# Mutating a nanobody against a Bacteroidales DUF86 domain-containing protein

Target, a DUF86 domain-containing protein from Bacteroidales (possibly a single domain of it): MREEIRNVGRLEHMLQAINVLLEYRDKYSETDIKNDPILFFGFAKHIEIIGEAAYKLTLEYKAQHKEAPWAPIEKMRHILVHGYYKIDKDSVMQVLKEDIEPLKPIIQKLFDEELEKHKDEI

Starting nanobody, numbered sequentially rather than by an antibody scheme: EVQLVESGGGLVQTGGSLRLSCTASGSISSFIIAGWYRQVPGTQYELVAGILSNGNTMYEDSVKGRFTISRDNAKNTLYLQMNSLKPEDTGMYYCAGLDAVTFERSWGQGTQVTVSS

This is the structural model for those sequences.
């Protein structure tokens, strides 16, 4: 599979993770999320998935689509680098509260456009 | 819905060992994290051990070196090997997992562990 076609799947993975985070962050209080280790890891892992998928997008694609803040998004891939017990819980909650929702319209538009561009090859 | 059923609890003397099992009705490979919680009488639930989808493990400090979490995806079973048991390990042990797709937490009925002196 050509590397450019894989960008469609990577954008889809970002969008899927964004949607999970937005749906479920409002189902739990901040206290519940911070104090249940399995639940907290679930949120942190989805943030990492967004960053990892963005990291795997081709450099050419990211250079053509500077409307997305790729560098900050890619840093999300490191949210679990030191393991669960060393994660700054307040930083994760700040990302959930402030940084995920603005990404949705940006990534949705990019995914829709990239999917249309490659629909005959999928 | 994935159902979780624990087994392997019982009465054991201080210094003894037990192996807890948690069998799932569906695939445990769909969990981004699974683990064992315990409730010691008069306390809140605490995560004792967790295992991530990539195989990495995490342990509460009081059990490090004594407890080992593992899984067998072919048998849909999560294990907790508990060695060098102490009376303070007495409690109800619950298996739990978080589904990667639905974000739904599954929680077992629990199995009692009692450590006598």
């Amino acid at each position: 599979m050509r590397e450019e076609i894989r960008n469609v799947g990577r954008l889809e993975h970002m969008l899927q993770a964004i949607n999970v985070l937005l749906e479920y962050r409002d189902k739990y209080s901040e206290t519940d999320i911070k104090n249940d280790p399995i639940l907290f890891f679930g949120f942190a892992k989805h943030i990492e998935i967004i960053g990892e998928a963005a990291y795997k997008l081709t450099l050419e694609y990211k250079a053509q689509h500077k409307e997305a803040p790729w560098a900050p998004i890619e840093k999300m891939r490191h949210i679990l680098v030191h393991g669960y017990y060393k994660i700054d819980k307040d930083s994760v909650m700040q990302v959930l509260k402030e940084d995920i929702e603005p990404l949705k319209p940006i990534i949705q538009k990019l995914f829709d456009e990239e999917l249309e561009k490659h629909k005959d090859e999928i | 819905e994935v159902q979780l059923v624990e087994s392997g609890g019982g009465l054991v003397q201080t210094g003894g060992s037990l192996r807890l099992s948690c069998t799932a009705s569906g695939s445990i490979s769909s969990f981004i994290i699974a683990g064992w919680y315990r409730q010691v009488p008069g306390t809140q639930y605490e995560l004792v051990a967790g295992i991530l989808s990539n195989g990495n493990t995490m342990y509460e400090d009081s059990v490090k070196g004594r407890f080992t979490i593992s899984r067998d995806n072919a048998k849909n079973t999560l294990y907790l090997q508990m060695n060098s048991l102490k009376p303070e390990d007495t409690g109800m042990y619950y298996c739990a997992g978080l589904d990667a797709v639905t974000f739904e937490r599954s929680w077992g009925q629990g199995t009692q562990v009692t450590v006598s002196s």

All structures and outcomes here are computed predictions, untested by experiment.

## Candidate 1: I33R and V101R

The I33R/V101R variant, modelled with the target, is seemingly a weaker binder than the starting design, which is the current lead. Two hydrophobic side chains, in CDR1 and CDR3, become long and positively charged. Neither design has a reliable position on the target, so contacts cannot explain the loss.

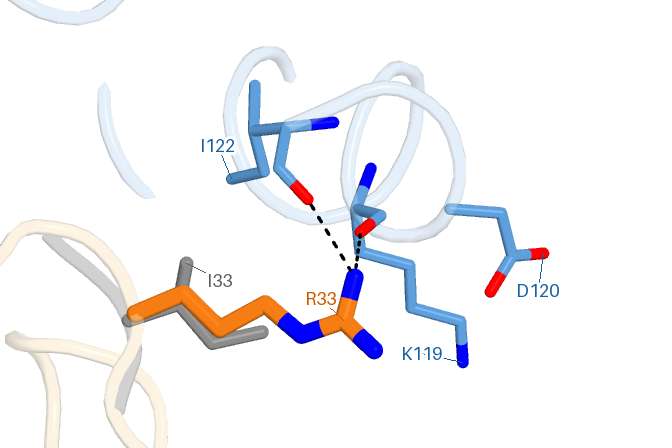
I33R near target Lys119, Asp120 and Ile122, with the old binder laid onto the new pose, the old side chain gray, the new one orange and target residues blue. These views use one predicted model apiece and draw its polar contacts as dashes; some don't hold up in repeat predictions, and the text doesn't count them.

## Candidate 2: L52N

With L52N installed, the binder is predicted to prove inferior to the current lead. This CDR2 mutation trades a hydrophobic side chain for a neutral amide of similar size. The binding geometry is uncertain before and after, leaving the cause open.

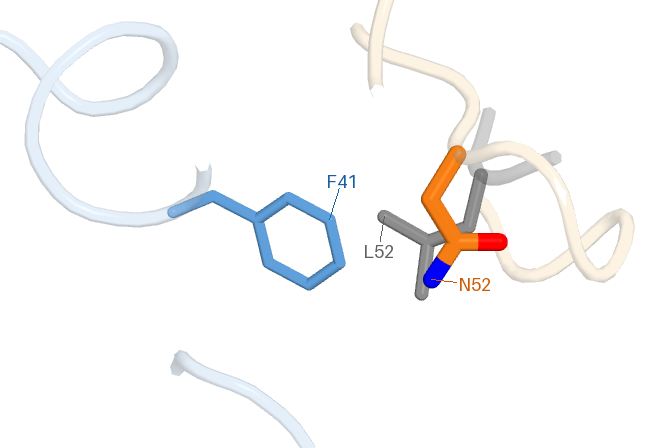
L52N beside target Phe41.

## Candidate 3: F103V and R105H

The binder with F103V and R105H is a weaker predicted hit than the current lead. CDR3 gives up a phenyl ring and most of a positive charge. Without a dependable model of the complex, neither change can be tied to a contact.

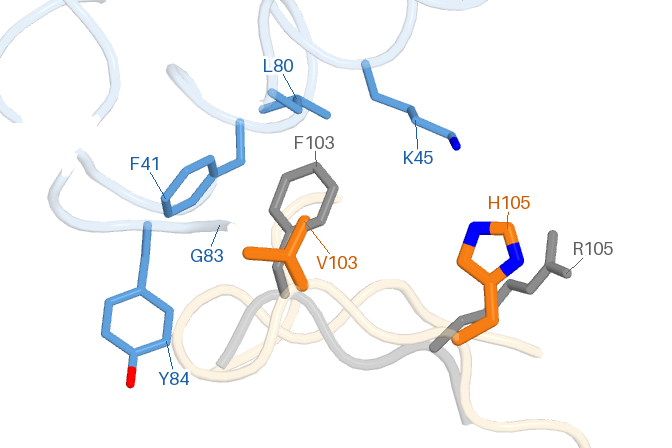
F103V and R105H near target Phe41, Lys45 and Tyr84, with the old binder laid onto the new pose.

## Candidate 4: V101E

The binder with V101E is expected to roughly match the current lead. A negative charge at this CDR3 position makes no evident difference, and the nanobody's placement remains unresolved. Val101 stays.

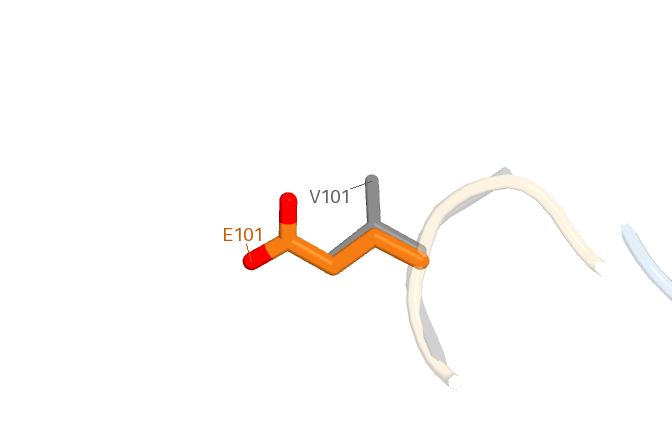
V101E, with no target residue near enough to draw.

## Candidate 5: I32V and L98R

In the I32V/L98R variant, computed binding is weaker than in the current lead. CDR1 loses one methyl group, while CDR3 exchanges a hydrophobic residue for a charged one. The complex is still poorly defined, and the two effects cannot be separated.

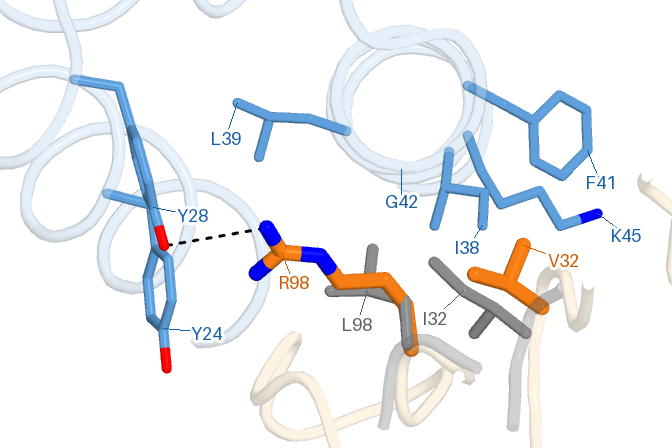
L98R and I32V among target residues including Tyr24, Ile38, Leu39 and Lys45.

## Candidate 6: I32V and M58Y

Modelled with the target, the I32V/M58Y variant appears to be a far stronger binder than the current lead. The nanobody now adopts a well-defined position. In CDR1, Val32 rests against the target's helical residues Lys45 and His46, while Tyr58 in CDR2 meets target Phe41 and Tyr84.

A flat ring plausibly suits those two aromatic neighbors better than a flexible methionine does, although this comparison cannot divide the credit. Both mutations are carried forward.

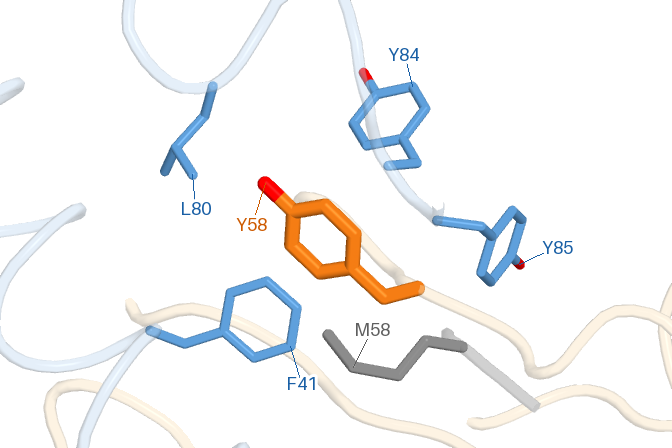
M58Y with target Phe41, Leu80, Tyr84 and Tyr85.

## Candidate 7: N54T and T57V

With N54T and T57V installed, the binder is predicted to be far inferior to the current lead. In the lead's CDR2, Asn54 lies against target Lys45, and Thr57 has no lasting target contact. The variant loses its defined placement altogether. A branched threonine may fit poorly beside the lysine, or removing the hydroxyl at 57 may disturb the loop.

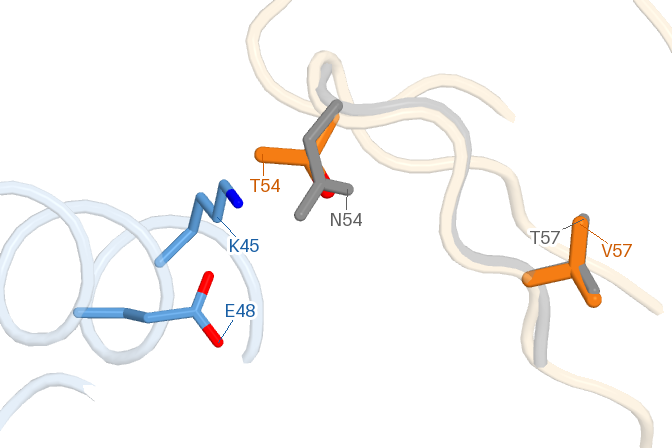
N54T and T57V near target Lys45 and Glu48, with the variant laid onto the earlier design's pose.

## Candidate 8: Y59F

The binder with Y59F is predicted to be a hit comparable to the current lead. Neither ring at this CDR2 position touches the target consistently, which may be why deleting the hydroxyl matters so little. Tyr59 is retained.

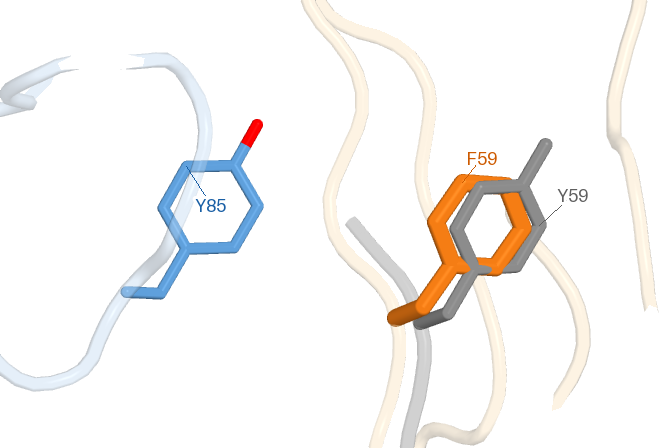
Y59F near target Tyr85.

## Candidate 9: T57I

The binder with T57I is expected to underperform the current lead. Neither threonine nor the larger, nonpolar isoleucine makes a steady target contact, so the interface offers no explanation. An indirect effect on the shape of CDR2 is possible.

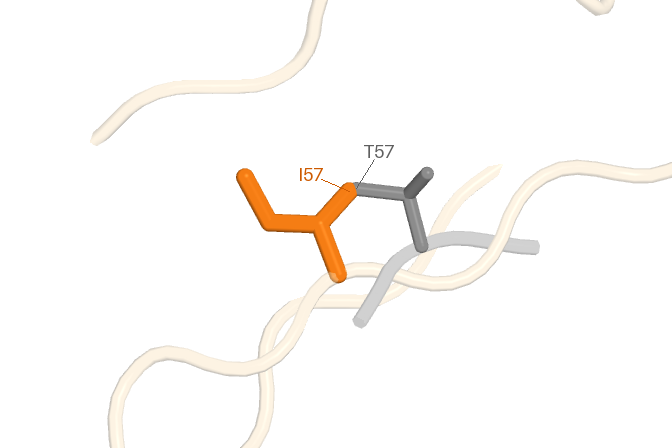
T57I, with no target residue within drawing range.

## Candidate 10: F103W and R105K

In the F103W/R105K variant, computed binding is far weaker than in the current lead. The lead's Phe103, in CDR3, nestles among the target's helical residues Val20, Tyr24, Leu39, Gly42, Phe43 and His46. Its Arg105 forms a salt bridge with target Asp36.

Both mutations look conservative, yet the variant can no longer be placed reliably. Tryptophan may be too bulky for the pocket, or lysine may reproduce arginine's reach and geometry poorly.

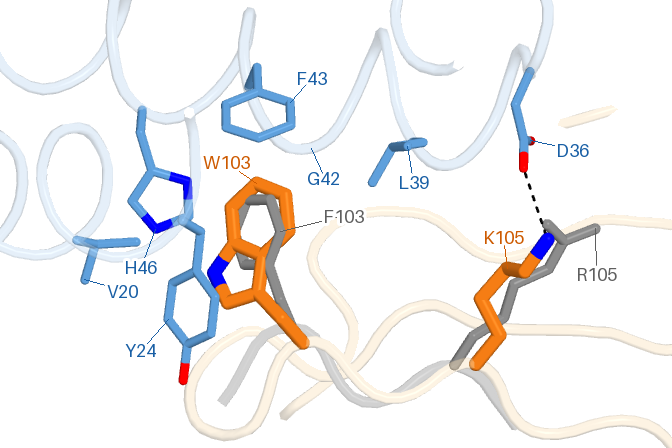
F103W and R105K with target residues including Val20, Tyr24, Asp36 and Phe43.

## Candidate 11: T102L and F103A

The T102L/F103A variant, modelled in complex, is seemingly a far weaker binder than the current lead. In the lead, the backbone of Thr102 hydrogen-bonds to target Tyr24, next to the pocket that holds Phe103. The variant has no clear binding position. Alanine would leave that pocket largely empty, a plausible cause, though Leu102 may contribute.

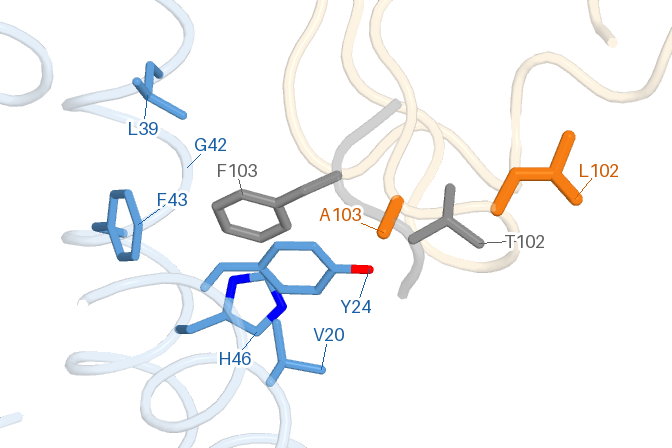
F103A and T102L near target Val20, Tyr24, Phe43 and His46, with the variant laid onto the earlier design's pose.

## Candidate 12: Y58N

With Y58N installed, the binder is predicted to prove inferior to the current lead. Tyr58 spans target Phe41 and Tyr84, whereas the smaller asparagine reaches only Phe41. Because this mutation comes alone, it suggests that the broad ring at 58 contributes in its own right.

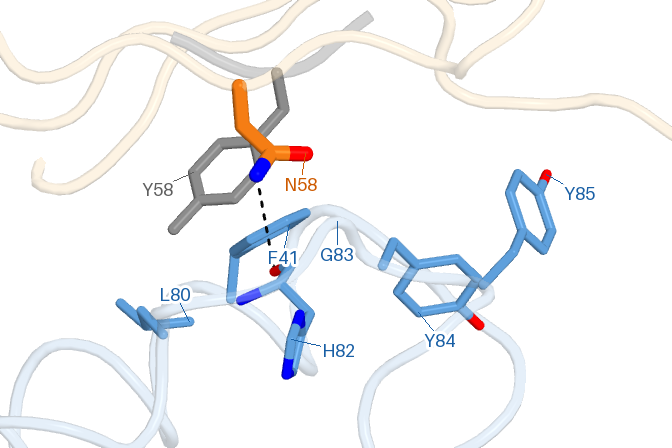
Y58N with target residues including Phe41, Tyr84 and Tyr85.

## Candidate 13: N54D

The binder with N54D is a stronger predicted hit than the current lead. Asn54 simply leans on target Lys45, while aspartate, with almost the same shape, forms a salt bridge with it. The new negative charge also lies close to target Glu48, but the attraction apparently outweighs that repulsion. N54D joins the lead.

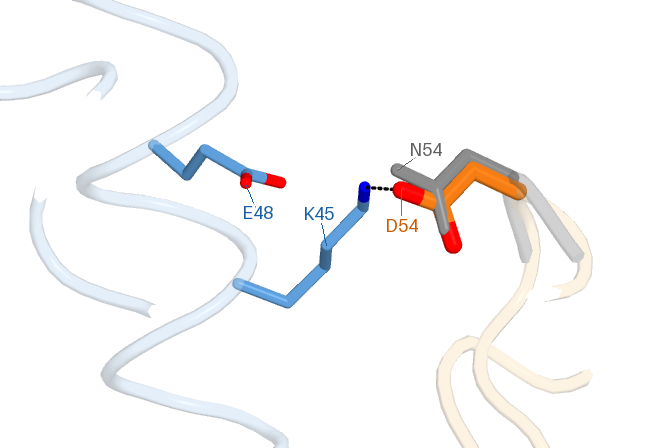
N54D with target Lys45 and Glu48.

## Candidate 14: L52T

The binder with L52T is expected to underperform the current lead. Thr52 keeps leucine's contact with target Phe41 and adds one with Lys45. Elsewhere, binder Leu47 and Arg105 now touch target Tyr84 and Ile38, respectively.

However, binder Ile33 parts from target Ile38, and framework Tyr37 loses its hydrogen bonds to target Asp36 and the Ile38 backbone. These losses may outweigh the gains, which is a reason to look beyond the mutated residue.

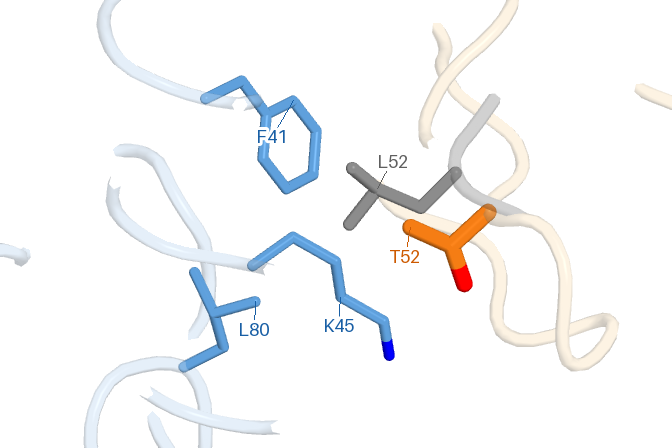
L52T with target Phe41, Lys45 and Leu80.

## Candidate 15: L52D

In the L52D variant, computed binding is far stronger than in the current lead. Asp52 gives up leucine's contact with target Phe41 and settles against Lys45 and Tyr84, making a salt bridge with the first and a hydrogen bond with the second. Binder Ile33 also gains contact with target Tyr84, binder Leu47 meets target Ile38, and the backbone of binder Tyr59 hydrogen-bonds to target Tyr85.

Neutral asparagine and threonine both fall short of leucine here, albeit in different leads, so the benefit probably comes from negative charge more than from polarity alone. L52D is carried forward.

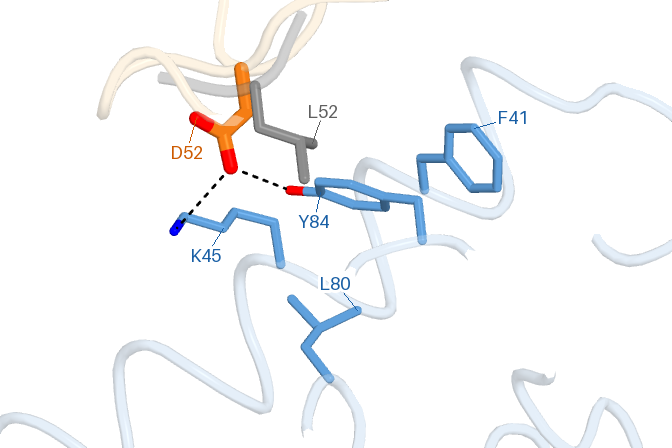
L52D with target Phe41, Lys45, Leu80 and Tyr84.

## Candidate 16: L98F

Modelled with the target, the L98F variant appears to be a far weaker binder than the current lead. Leu98 in CDR3 sits against target Ile38 and Leu39, while phenylalanine touches Ile38 and Gly42. Binder Leu47 gains contacts with target Tyr84 and Tyr85, but binder Ile33 leaves target Tyr84, and framework Tyr37 loses both hydrogen bonds. The larger ring seems to push the interface out of alignment.

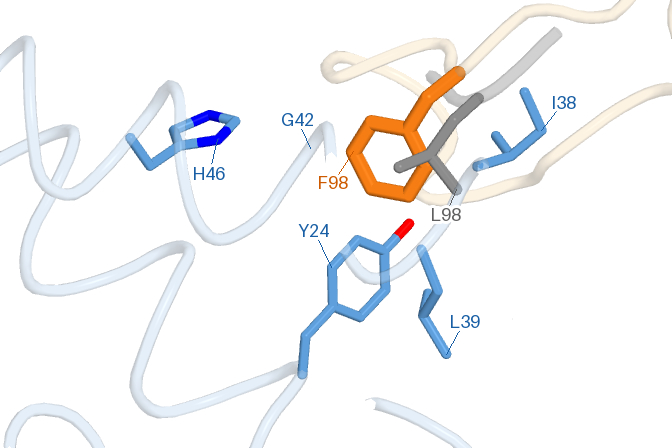
L98F with target Tyr24, Ile38, Leu39, Gly42 and His46.

## Candidate 17: F103I

With F103I installed, the binder is predicted to be far inferior to the current lead. Isoleucine still touches target Val20 and Tyr24, but loses Leu39, Gly42, Phe43 and His46, along with the hydrogen bond that the lead's backbone makes here to target Tyr28.

Binder Leu98 and Arg105 pick up contacts with target Gly42 and Ile38, respectively, while binder Ile33 and Asp52 both let go of target Tyr84. Hydrophobicity alone seems insufficient in a pocket shaped for a ring.

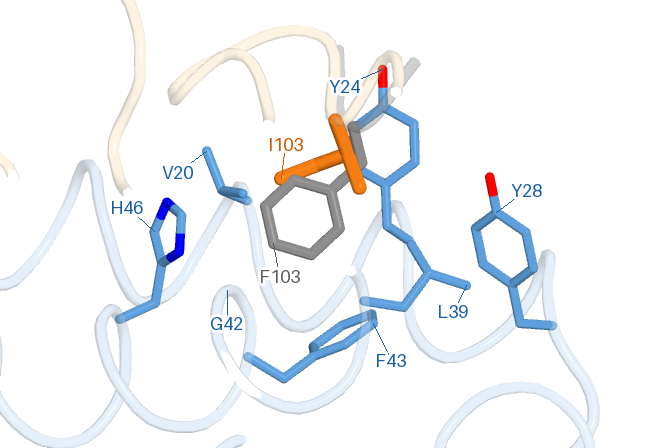
F103I with target residues including Val20, Tyr24, Phe43 and His46.

## Candidate 18: D52I

The binder with D52I is a far weaker predicted hit than the current lead. Isoleucine stays against target Lys45 but cannot form the salt bridge. It also loses the hydrogen bond and packing with target Tyr84, from which binder Ile33 separates too. This supports the inference that position 52 benefits from a carboxylate.

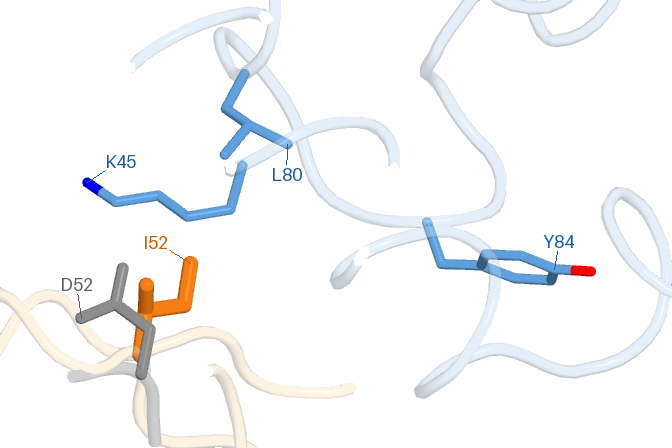
D52I with target Lys45, Leu80 and Tyr84.

## Candidate 19: A96V and F103Y

The binder with A96V and F103Y is expected to outbind the current lead. In CDR3, Ala96 only grazes target Ile38, whereas the larger valine packs against it. Tyr103 preserves most of phenylalanine's pocket contacts and the backbone bond to target Tyr28. It adds hydrogen bonds to target His46 and to the backbone of Gly42 and Phe43.

Valine plausibly fills a small gap while the tyrosine hydroxyl finds polar partners, but neither mutation is tested alone. Both are kept.

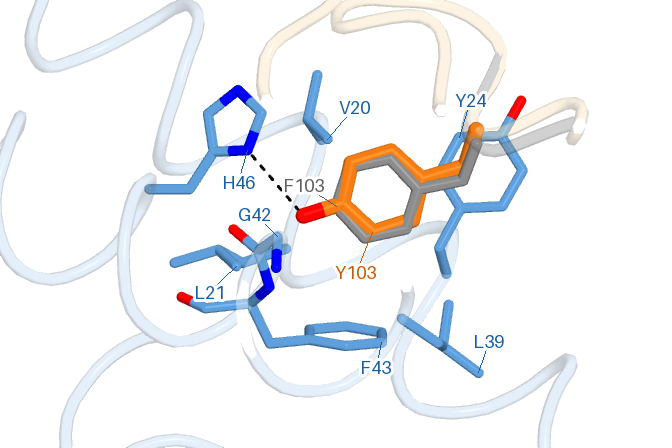
F103Y with target residues including Tyr24, Gly42, Phe43 and His46.

## The resulting design

Candidate 19 is the best design overall, combining I32V, L52D, N54D, M58Y, A96V and F103Y. It is predicted to bind far better than the starting nanobody, through a confidently modelled interface.

Final sequence: EVQLVESGGGLVQTGGSLRLSCTASGSISSFVIAGWYRQVPGTQYELVAGIDSDGNTYYEDSVKGRFTISRDNAKNTLYLQMNSLKPEDTGMYYCVGLDAVTYERSWGQGTQVTVSS

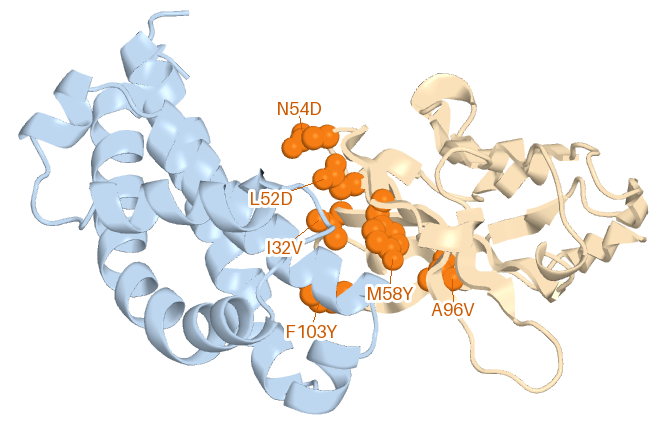
The whole final complex, with the target pale blue, the binder pale orange and the side chains that differ from the start as orange spheres.

## What this target wants from a binder

The predictions favor a single six-membered aromatic ring at binder position 103, filling the pocket lined by target Val20, Tyr24, Leu39, Phe43 and His46. Tyrosine there, paired with valine at 96, does best. Around target Ile38 and Leu39, they favor moderately sized aliphatic residues such as Val96 and Leu98. Binder Tyr37 and Arg105 supply polar links to target Asp36 that appear worth preserving.

In CDR2, the models favor aspartates at 52 and 54 to pair with target Lys45, with Asp52 also bonding to target Tyr84. Tyrosine at 58 covers the target's aromatic patch of Phe41, Tyr84 and Tyr85. In CDR1, Val32 and Ile33 add compact hydrophobic packing.

The predictions argue against aliphatic residues at 103, a bulky ring at 98, uncharged residues at 52, a small amide at 58 and isoleucine at 57. The paired mutations F103W/R105K and N54T/T57V are also disfavored, however mild they look.